Scientist: The target is a bacteriocin immunity protein from Lacticaseibacillus, and the binder is a minibinder.
Target sequence: MAVDEKQALIAKMLKLQHLFEPQTDEISQEVVVKIKQVVDRLAKKRIQGANIEPEVHPVSIFIRDRMLDHHYQITAEQRDALFDMEEAAQEIAKKFFISFPGISGPL
Starting binder sequence: MDEEDDDDEDDEDEDDNEDEILKKFQEMFKYYMDRFKERMKYFEAKSKSKSKDDDKGSGSSVDKKMLLRLLEKLLFLFRILKLFKKKRDDDDR

A model of the two together, with the target as the first chain:
Amino acid sequence: MAVDEKQALIAKMLKLQHLFEPQTDEISQEVVVKIKQVVDRLAKKRIQGANIEPEVHPVSIFIRDRMLDHHYQITAEQRDALFDMEEAAQEIAKKFFISFPGISGPL
Amino acid sequence: MDEEDDDDEDDEDEDDNEDEILKKFQEMFKYYMDRFKERMKYFEAKSKSKSKDDDKGSGSSVDKKMLLRLLEKLLFLFRILKLFKKKRDDDDR
Repeated sequence: MAVDEKQALIAKMLKLQHLFEPQTDEISQEVVVKIKQVVDRLAKKRIQGANIEPEVHPVSIFIRDRMLDHHYQITAEQRDALFDMEEAAQEIAKKFFISFPGISGPL
Repeated sequence: MDEEDDDDEDDEDEDDNEDEILKKFQEMFKYYMDRFKERMKYFEAKSKSKSKDDDKGSGSSVDKKMLLRLLEKLLFLFRILKLFKKKRDDDDR
């Protein structure tokens, strides 16, 4: 059931949000805002299946761009939570696309 | 010019704006490809610098982990895009 997986993803995103909330710098605050916005969108009933990954992606982009372009440092715990979120979103998308009638083989 | 548009406005599935979803995955793929290319340029520049001293510069293990995650993401997105193409080809037959 996609609802259980979406709720697990939201929990991972809230964990990620919590790890950034104590940090008062501008980039960390923007990370918290983006996570909150995405969690709110994910709570909507119609955001299921293939729509999940594109909704989560902006959080990943924001953090990764800042690490690359602005010397933004994250802790190992924050990095692990980021990877957990990304993996959860990818698994939802994989399961959705595996269920396509024309896709019976391995991806 | 009717052949490619009418099916994508099928609105009985609220989350199957397939053209919009495909567009989002294509944009994600372009983003991660660009990041991967920039990362490869970074490693090439570091390799050139290391050739003047010695090749012990393995202190960027975090950079390599991040690069591997970019590659994993690219492979995931490539598979998704192939699945969209396969579905279109099957319909087009």

Colleague: Structures and binding effects alike are computed here, not measured, and any of them may be mistaken.

Scientist: What would you expect if Lys86Ala, in the binder's second helix, were tested against the target?

Colleague: Expect roughly unchanged binding, by prediction, so the starting sequence remains the best design so far. Lys86 has no steady contact with the target, so trimming it probably removes little. The model doesn't place Ala86 reliably.

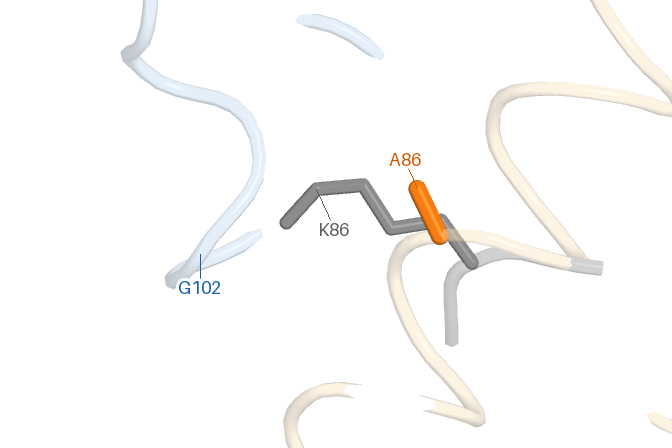
Close-up of Lys86Ala, with the old side chain in gray, the new one in orange and the target's Gly102 in blue. Each close-up shows one of several predicted models, with close polar atoms joined by dashes; the description keeps to bonds found in a majority of the models.

Scientist: Does Tyr31Asp, in the first helix, gain or lose affinity relative to the best design so far?

Colleague: It gains affinity, by prediction, and becomes the best design so far. Tyr31 packs on the target's Ile61 and Asp65 and hydrogen-bonds to Asp65. Asp31 keeps the Ile61 contact but turns to His57, packing on it and hydrogen-bonding to it. An acid beside a histidine is a plausible reason for the gain. Elsewhere, binder Arg69 picks up a salt bridge with the target's Glu86, while Phe76 loses its packing on Glu53.

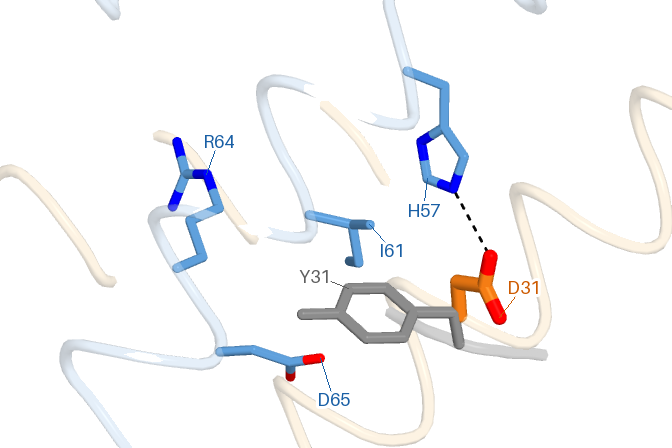
Close-up of Tyr31Asp with the target's His57, Ile61, Arg64 and Asp65.

Scientist: Is the triple mutant Phe25Arg, Glu72Arg and Lys73Arg likely to make the binder stickier?

Colleague: No, it is predicted to be much less sticky, and it isn't carried forward. Phe25, in the first helix, packs on the target's Glu53, Pro54 and Phe97. In the second helix, Lys73 forms a salt bridge with Glu53 and a hydrogen bond to Gln90, while Glu72 only grazes Gln90. The model gives no dependable position for the three arginines. Replacing an aromatic ring with a charge at 25 probably hurts, but the mutations aren't separated.

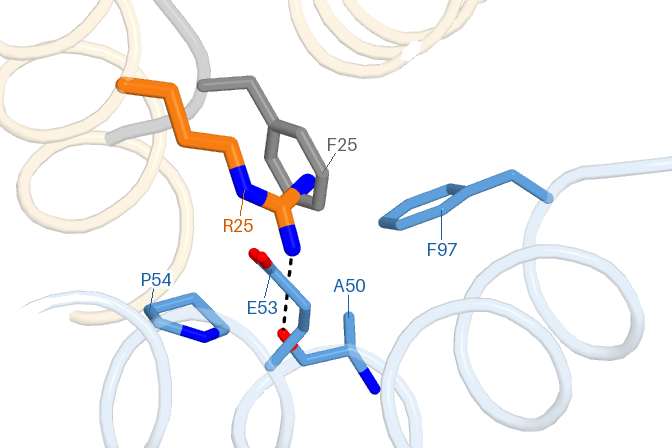
Close-up of Phe25Arg with the target's Ala50, Glu53, Pro54 and Phe97.

Scientist: Does pairing Glu18Lys with Phe25Leu weaken binding?

Colleague: Yes, the prediction is weaker binding, and the best design so far stands. Glu18 has no steady target contact, whereas Phe25 packs on the target's Glu53, Pro54 and Phe97. Leucine is still greasy but lacks the ring, which may matter beside Phe97. The mutant's contacts can't be read with confidence, so that remains a guess.

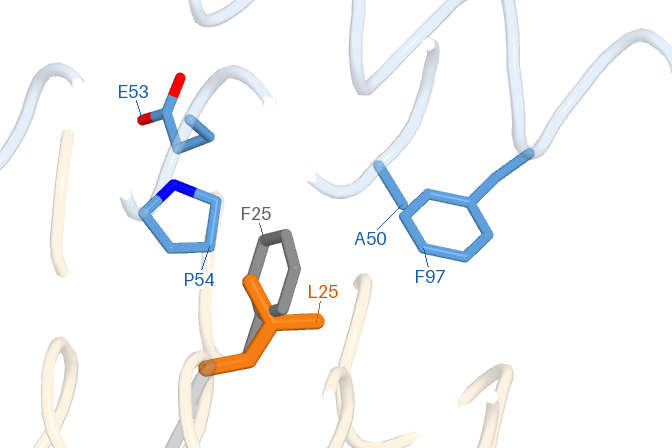
Close-up of Phe25Leu with the target's Ala50, Glu53, Pro54 and Phe97.

Scientist: Would Phe76Leu, Leu83Val and Lys87Leu together lose or gain affinity, all three being in the second helix?

Colleague: They lose affinity, according to the prediction, and are dropped. Phe76 packs on the target's Gln90, Ala93 and Lys94, and Leu83 on Phe97; Lys87 has no steady contact. Leucine and valine are smaller than the residues they replace, so lost packing is a reasonable suspicion. The mutant's own pose is too uncertain to confirm it or to single out one mutation.

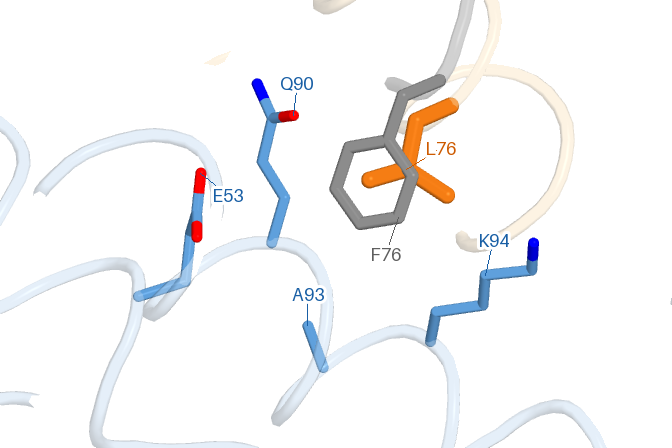
Close-up of Phe76Leu with the target's Glu53, Gln90, Ala93 and Lys94.

Scientist: True or false: Asp31His plus Lys73Gln would cost the binder some of its binding.

Colleague: True, binding is predicted to weaken, so neither mutation is kept. Asp31 hydrogen-bonds to the target's His57; His31 gives that up for a hydrogen bond to Asp65, still packing on Ile61. Lys73 has a salt bridge with Glu53 and a hydrogen bond to Gln90, and Gln73 retains only the latter. Being neutral, glutamine can't replace the lost charge pairing, which may be part of the cost.

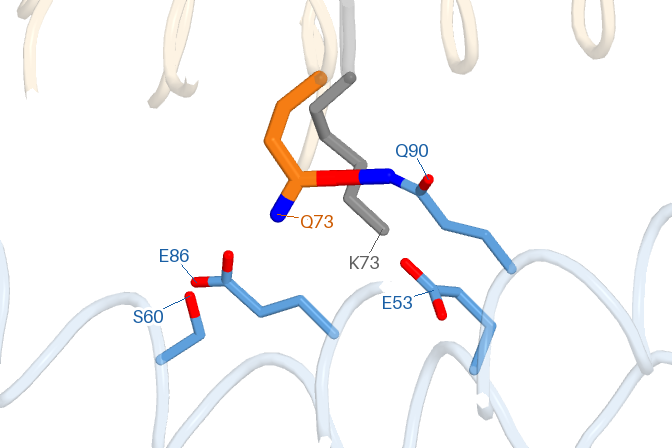
Close-up of Lys73Gln with the target's Glu53, Ser60, Glu86 and Gln90.

Scientist: What would you expect from Asn17Tyr and Arg35Thr, both in the first helix?

Colleague: Expect stronger binding, if the prediction holds; this pair enters the best design so far. Asn17 has no steady contact, and Tyr17 just grazes the target's Asn51 and Phe96. Arg35 packs on Ile61 and has a salt bridge with Asp65; Thr35 exchanges these for a hydrogen bond to Asp65 and packing on Leu68. Binder Phe84 also reaches Phe100, though Arg69 loses its salt bridge with Glu86. These mixed changes don't clearly explain the gain, or show which mutation drives it.

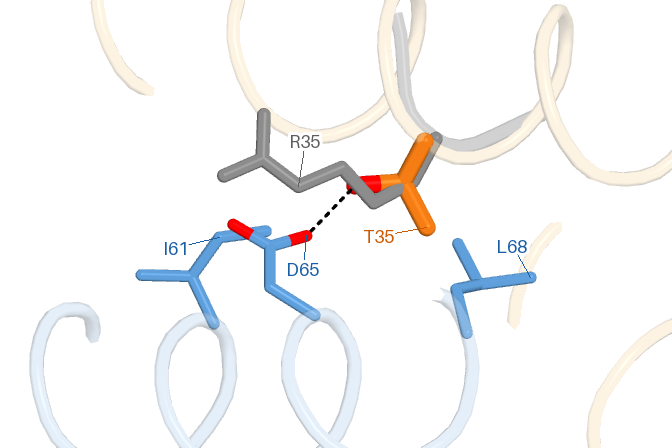
Close-up of Arg35Thr with the target's Ile61, Asp65 and Leu68.

Scientist: Now position 35 alone: does Thr35Asn gain or lose affinity?

Colleague: It gains affinity again, by prediction, and becomes the best design so far. Thr35 hydrogen-bonds to the target's Asp65 and packs on Leu68. Asn35 keeps both, packs on Arg64 and adds a side-chain hydrogen bond to Arg64's backbone. Its larger polar group probably lets it serve both partners. The gain comes despite Phe25 losing Ala50 and Phe84 losing Phe100.

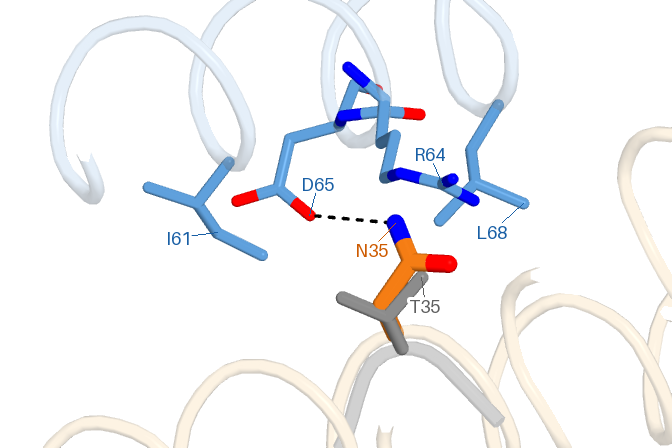
Close-up of Thr35Asn with the target's Ile61, Arg64, Asp65 and Leu68.

Scientist: Is a mutant with Asp31Tyr, Arg69Leu and Phe76Asn likely to be stickier?

Colleague: No, far less sticky, in the model's estimate, and it goes no further. Asp31 hydrogen-bonds to the target's His57, Arg69 packs on Phe83, and Phe76 packs on Gln90 and Lys94. No replacement has a trustworthy pose. Asn76 is small and polar where a ring was packing, a likely weakness, but the damage can't be divided among the three.

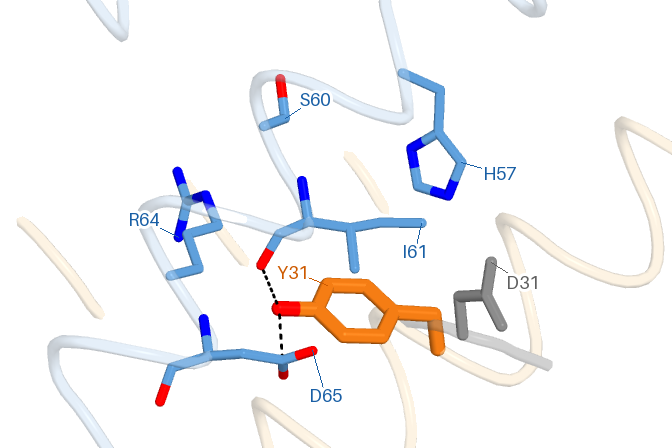
Close-up of Asp31Tyr with the target's His57, Ser60, Ile61, Arg64 and Asp65.

Scientist: Does Tyr17Trp together with Lys24Ile weaken binding?

Colleague: Yes, and by a wide margin in the prediction, so the best design so far is unchanged. Tyr17 now packs on the target's Phe96, while Lys24 hydrogen-bonds to Asn51 and packs on Pro54. Isoleucine can't make that hydrogen bond with its side chain, which might contribute. Tryptophan's effect is unclear, as the mutant's pose is unreliable.

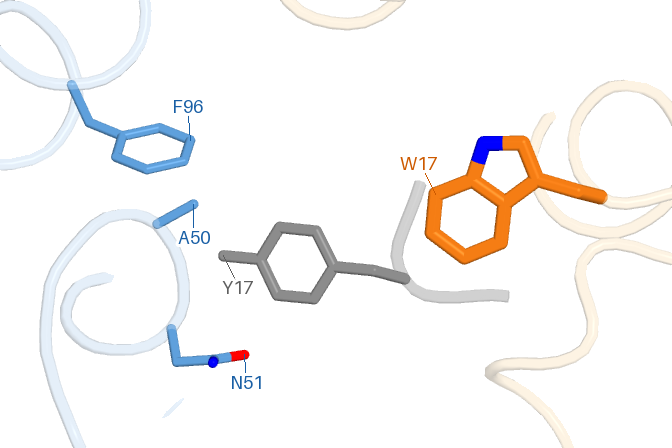
Close-up of Tyr17Trp, the variant laid onto the earlier design's pose, with the target's Ala50, Asn51 and Phe96.

Scientist: Would Asp31Tyr with Ile80Phe lose or gain affinity?

Colleague: It loses a great deal of affinity, by prediction, and is set aside. That isn't obvious from the contacts. Tyr31 packs on the target's His57, Ile61 and Asp65 and hydrogen-bonds to Asp65 and to Ile61's backbone, but lacks Asp31's hydrogen bond to His57. Phe80 packs on Phe97, as Ile80 does. Elsewhere, Phe25 loses Phe97 and Asn35 loses its bond to Arg64's backbone. Those losses may matter, but they don't account for so large a drop.

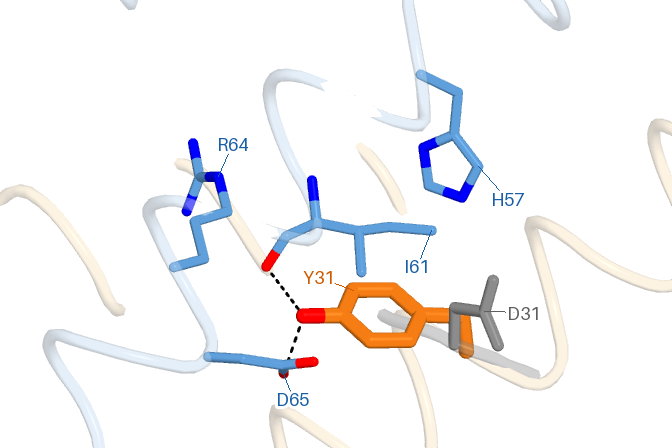
Close-up of Asp31Tyr with the target's His57, Ile61, Arg64 and Asp65.

Scientist: True or false: Ile21His and Asn35Glu, both in the first helix, would cost the binder some of its binding.

Colleague: True, some binding is lost in the prediction, and the pair is rejected. His21 keeps Ile21's packing on the target's Ala50 and gains a hydrogen bond to Asn51, but loses Phe97. Glu35 forms a salt bridge with Arg64 yet gives up Asn35's hydrogen bonds to Asp65 and Arg64's backbone. Placing an acid near the acidic Asp65 is a likely drawback, though His21 may share the blame.

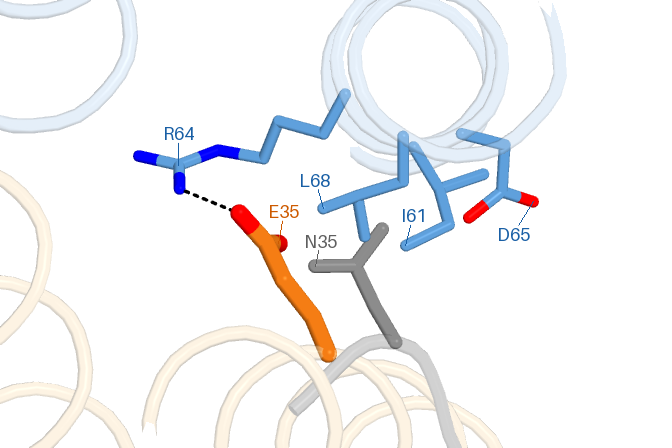
Close-up of Asn35Glu with the target's Ile61, Arg64, Asp65 and Leu68.

Scientist: What would you expect from three mutations in the second helix, Val62Asn, Met66Phe and Phe76Tyr?

Colleague: Expect stronger binding, on the model's evidence; the trio joins the best design so far. Val62 has no steady contact, whereas Asn62 hydrogen-bonds to the target's Arg79. Phe66 keeps Met66's packing on Arg64, Met67, Arg79 and Phe83 and adds Leu82. Tyr76 still packs on Gln90 and Lys94, and now packs on and hydrogen-bonds to Glu53. Added polar partners without lost aromatic packing may explain the gain, but the shares are unknown.

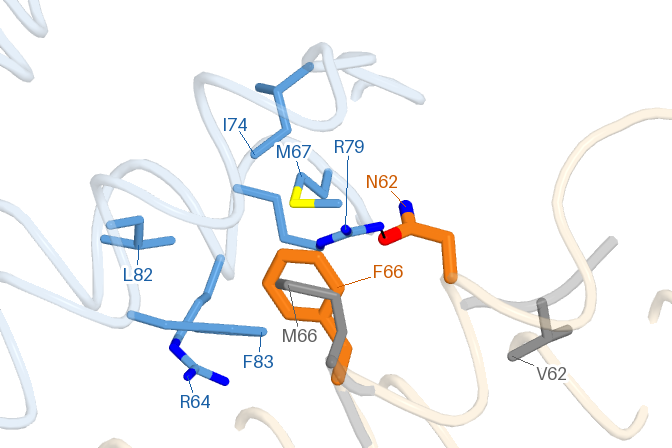
Close-up of Met66Phe and Val62Asn with the target's Arg64, Met67, Ile74, Arg79, Leu82 and Phe83.

Scientist: Does the Glu38Thr and Arg69Ile mutant gain or lose affinity?

Colleague: Neither; predicted affinity is about the same, so the best design so far stays put. Thr38 packs on the target's Leu68, which Glu38 only grazes. Ile69 packs on Phe83 just as Arg69 does, so Arg69's charge is perhaps not essential here. Tyr17, Ile21 and Phe25 each lose a contact, without a visible net cost.

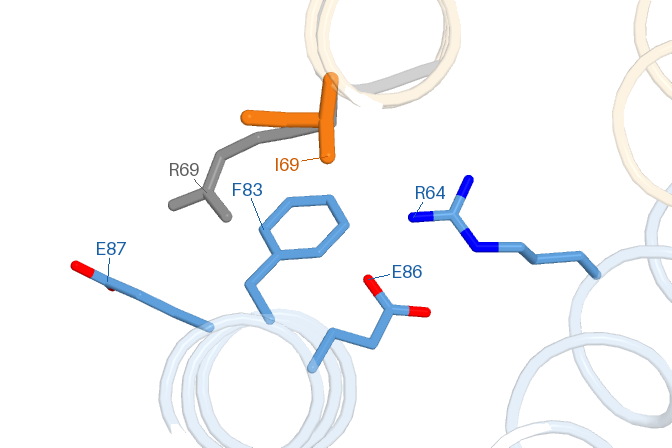
Close-up of Arg69Ile with the target's Arg64, Phe83, Glu86 and Glu87.

Scientist: Is combining Tyr17Asp, Asp31Ile and Tyr76Lys likely to make the binder stickier?

Colleague: No, much less sticky, as predicted, and none of it is retained. Tyr17 packs on the target's Phe96, Asp31 hydrogen-bonds to His57, and Tyr76 packs on Glu53, Gln90 and Lys94 and hydrogen-bonds to Glu53. Asp17 and Lys76 put charges where rings were packing, which probably hurts. With no dependable pose, the three effects can't be told apart.

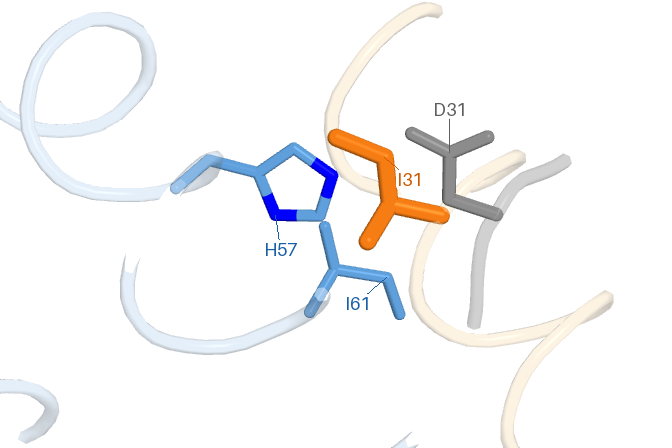
Close-up of Asp31Ile, the variant laid onto the earlier design's pose, with the target's His57 and Ile61.

Scientist: Does Arg39Phe in the first helix, with Leu83Ala in the second, weaken binding?

Colleague: No, it is predicted to strengthen it, and the pair is now in the best design so far. Phe39 packs on the target's Leu68, as Arg39 does, but a greasy ring may suit leucine better. Leu83 packs on Ile103 and Leu107; Ala83 keeps Ile103 and meets Phe100 and Gly102. Binder Arg79 also gains packing on Leu107 and a hydrogen bond to Pro106's backbone. The two mutations aren't separated.

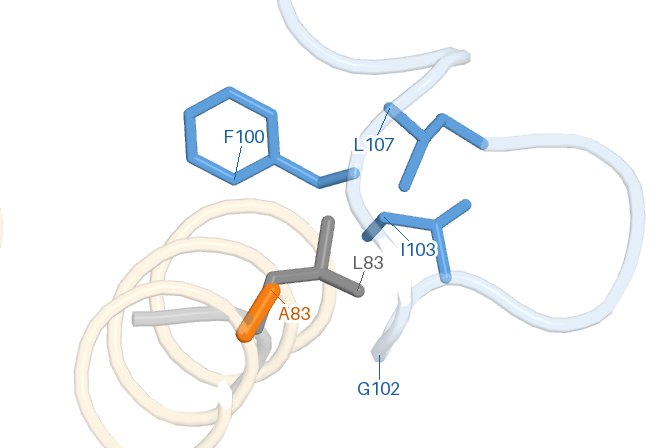
Close-up of Leu83Ala with the target's Phe100, Gly102, Ile103 and Leu107.

Scientist: Would Tyr32His plus Glu38Arg, both in the first helix, lose or gain affinity?

Colleague: It loses affinity, by prediction, so the best design so far holds. Tyr32 packs on the target's His57, Ile61 and Arg64, while His32 merely grazes His57. Arg38 looks helpful, with salt bridges to Asp65 and Asp69, but Asn35 loses its hydrogen bond to Arg64's backbone. The smaller histidine or that lost bond might be responsible; this pair can't say.

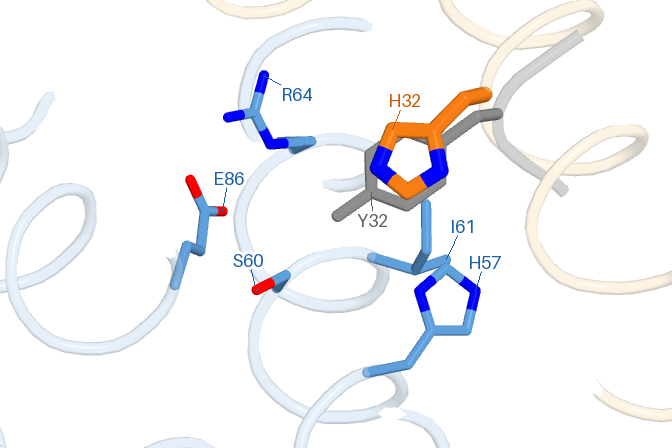
Close-up of Tyr32His with the target's His57, Ser60, Ile61, Arg64 and Glu86.

Scientist: True or false: Tyr32His alone would cost the binder some of its binding.

Colleague: False; binding is predicted to be about the same, and the best design so far is unchanged. His32 only grazes the target's His57 and Ile61, so Tyr32's broader packing seems to count for little. That shifts suspicion for the previous loss to Glu38Arg, at least when combined with His32, despite its salt bridges.

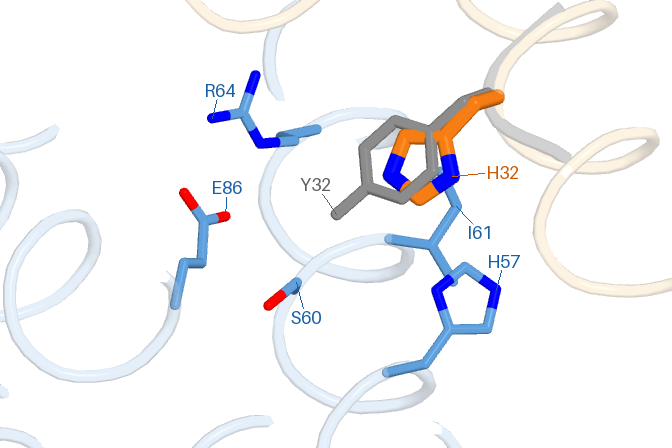
Close-up of Tyr32His with the target's His57, Ser60, Ile61, Arg64 and Glu86.

Scientist: Which design is best overall, then?

Colleague: The one carrying Asn17Tyr, Tyr31Asp, Arg35Asn, Arg39Phe, Val62Asn, Met66Phe, Phe76Tyr and Leu83Ala. It is predicted to bind far better than the starting design.
Final binder sequence: MDEEDDDDEDDEDEDDYEDEILKKFQEMFKDYMDNFKEFMKYFEAKSKSKSKDDDKGSGSSNDKKFLLRLLEKLLYLFRILKAFKKKRDDDDR

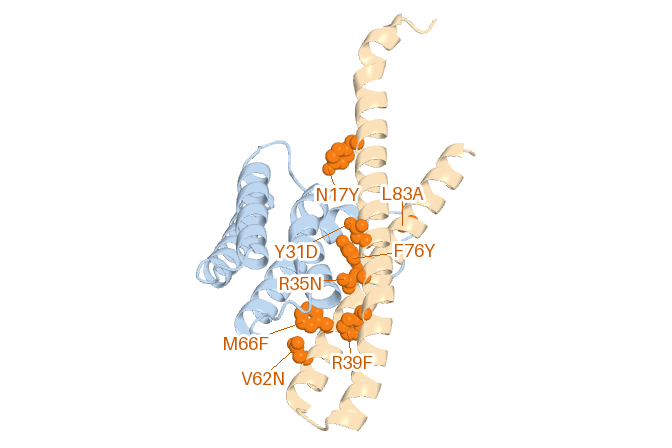
The whole final complex, target pale blue and binder pale orange, with the side chains that differ from the start as orange spheres.

Scientist: What does this target want from a binder?

Colleague: The predictions favor two helices that combine greasy packing with a few well-placed polar groups. In the first helix, the clearest lessons are at 31 and 35, where single mutations improve the prediction. Aspartate at 31 suits the target's His57; tyrosine, histidine and isoleucine there all appear in weaker mutants, though always with other mutations. Asparagine at 35 suits Asp65 and Arg64's backbone, and beats threonine directly. Glutamate there comes with a loss, shared with Ile21His.

Keep an aromatic ring at 25, against Pro54 and Phe97, since both mutants lacking it do worse, again in company. Tyrosine at 17 and phenylalanine at 39 arrive in improved pairs, so their support is less direct. Position 32 tolerates histidine, and arginine at 38 looks risky despite its attractive charges.

In the second helix, favor an aromatic at 76, ideally one that can also hydrogen-bond to Glu53; leucine, asparagine and lysine all appear in weaker mutants. Keep lysine at 73 for Glu53 and Gln90. Phenylalanine at 66, asparagine at 62 and a small alanine at 83 are favored too, but only as parts of combinations. Position 69 seems to accept arginine or isoleucine.

Above all, avoid putting charge where a ring packs, and don't judge a mutation by its contact count: Tyr31 and Arg38 both make plausible contacts in mutants predicted to bind worse.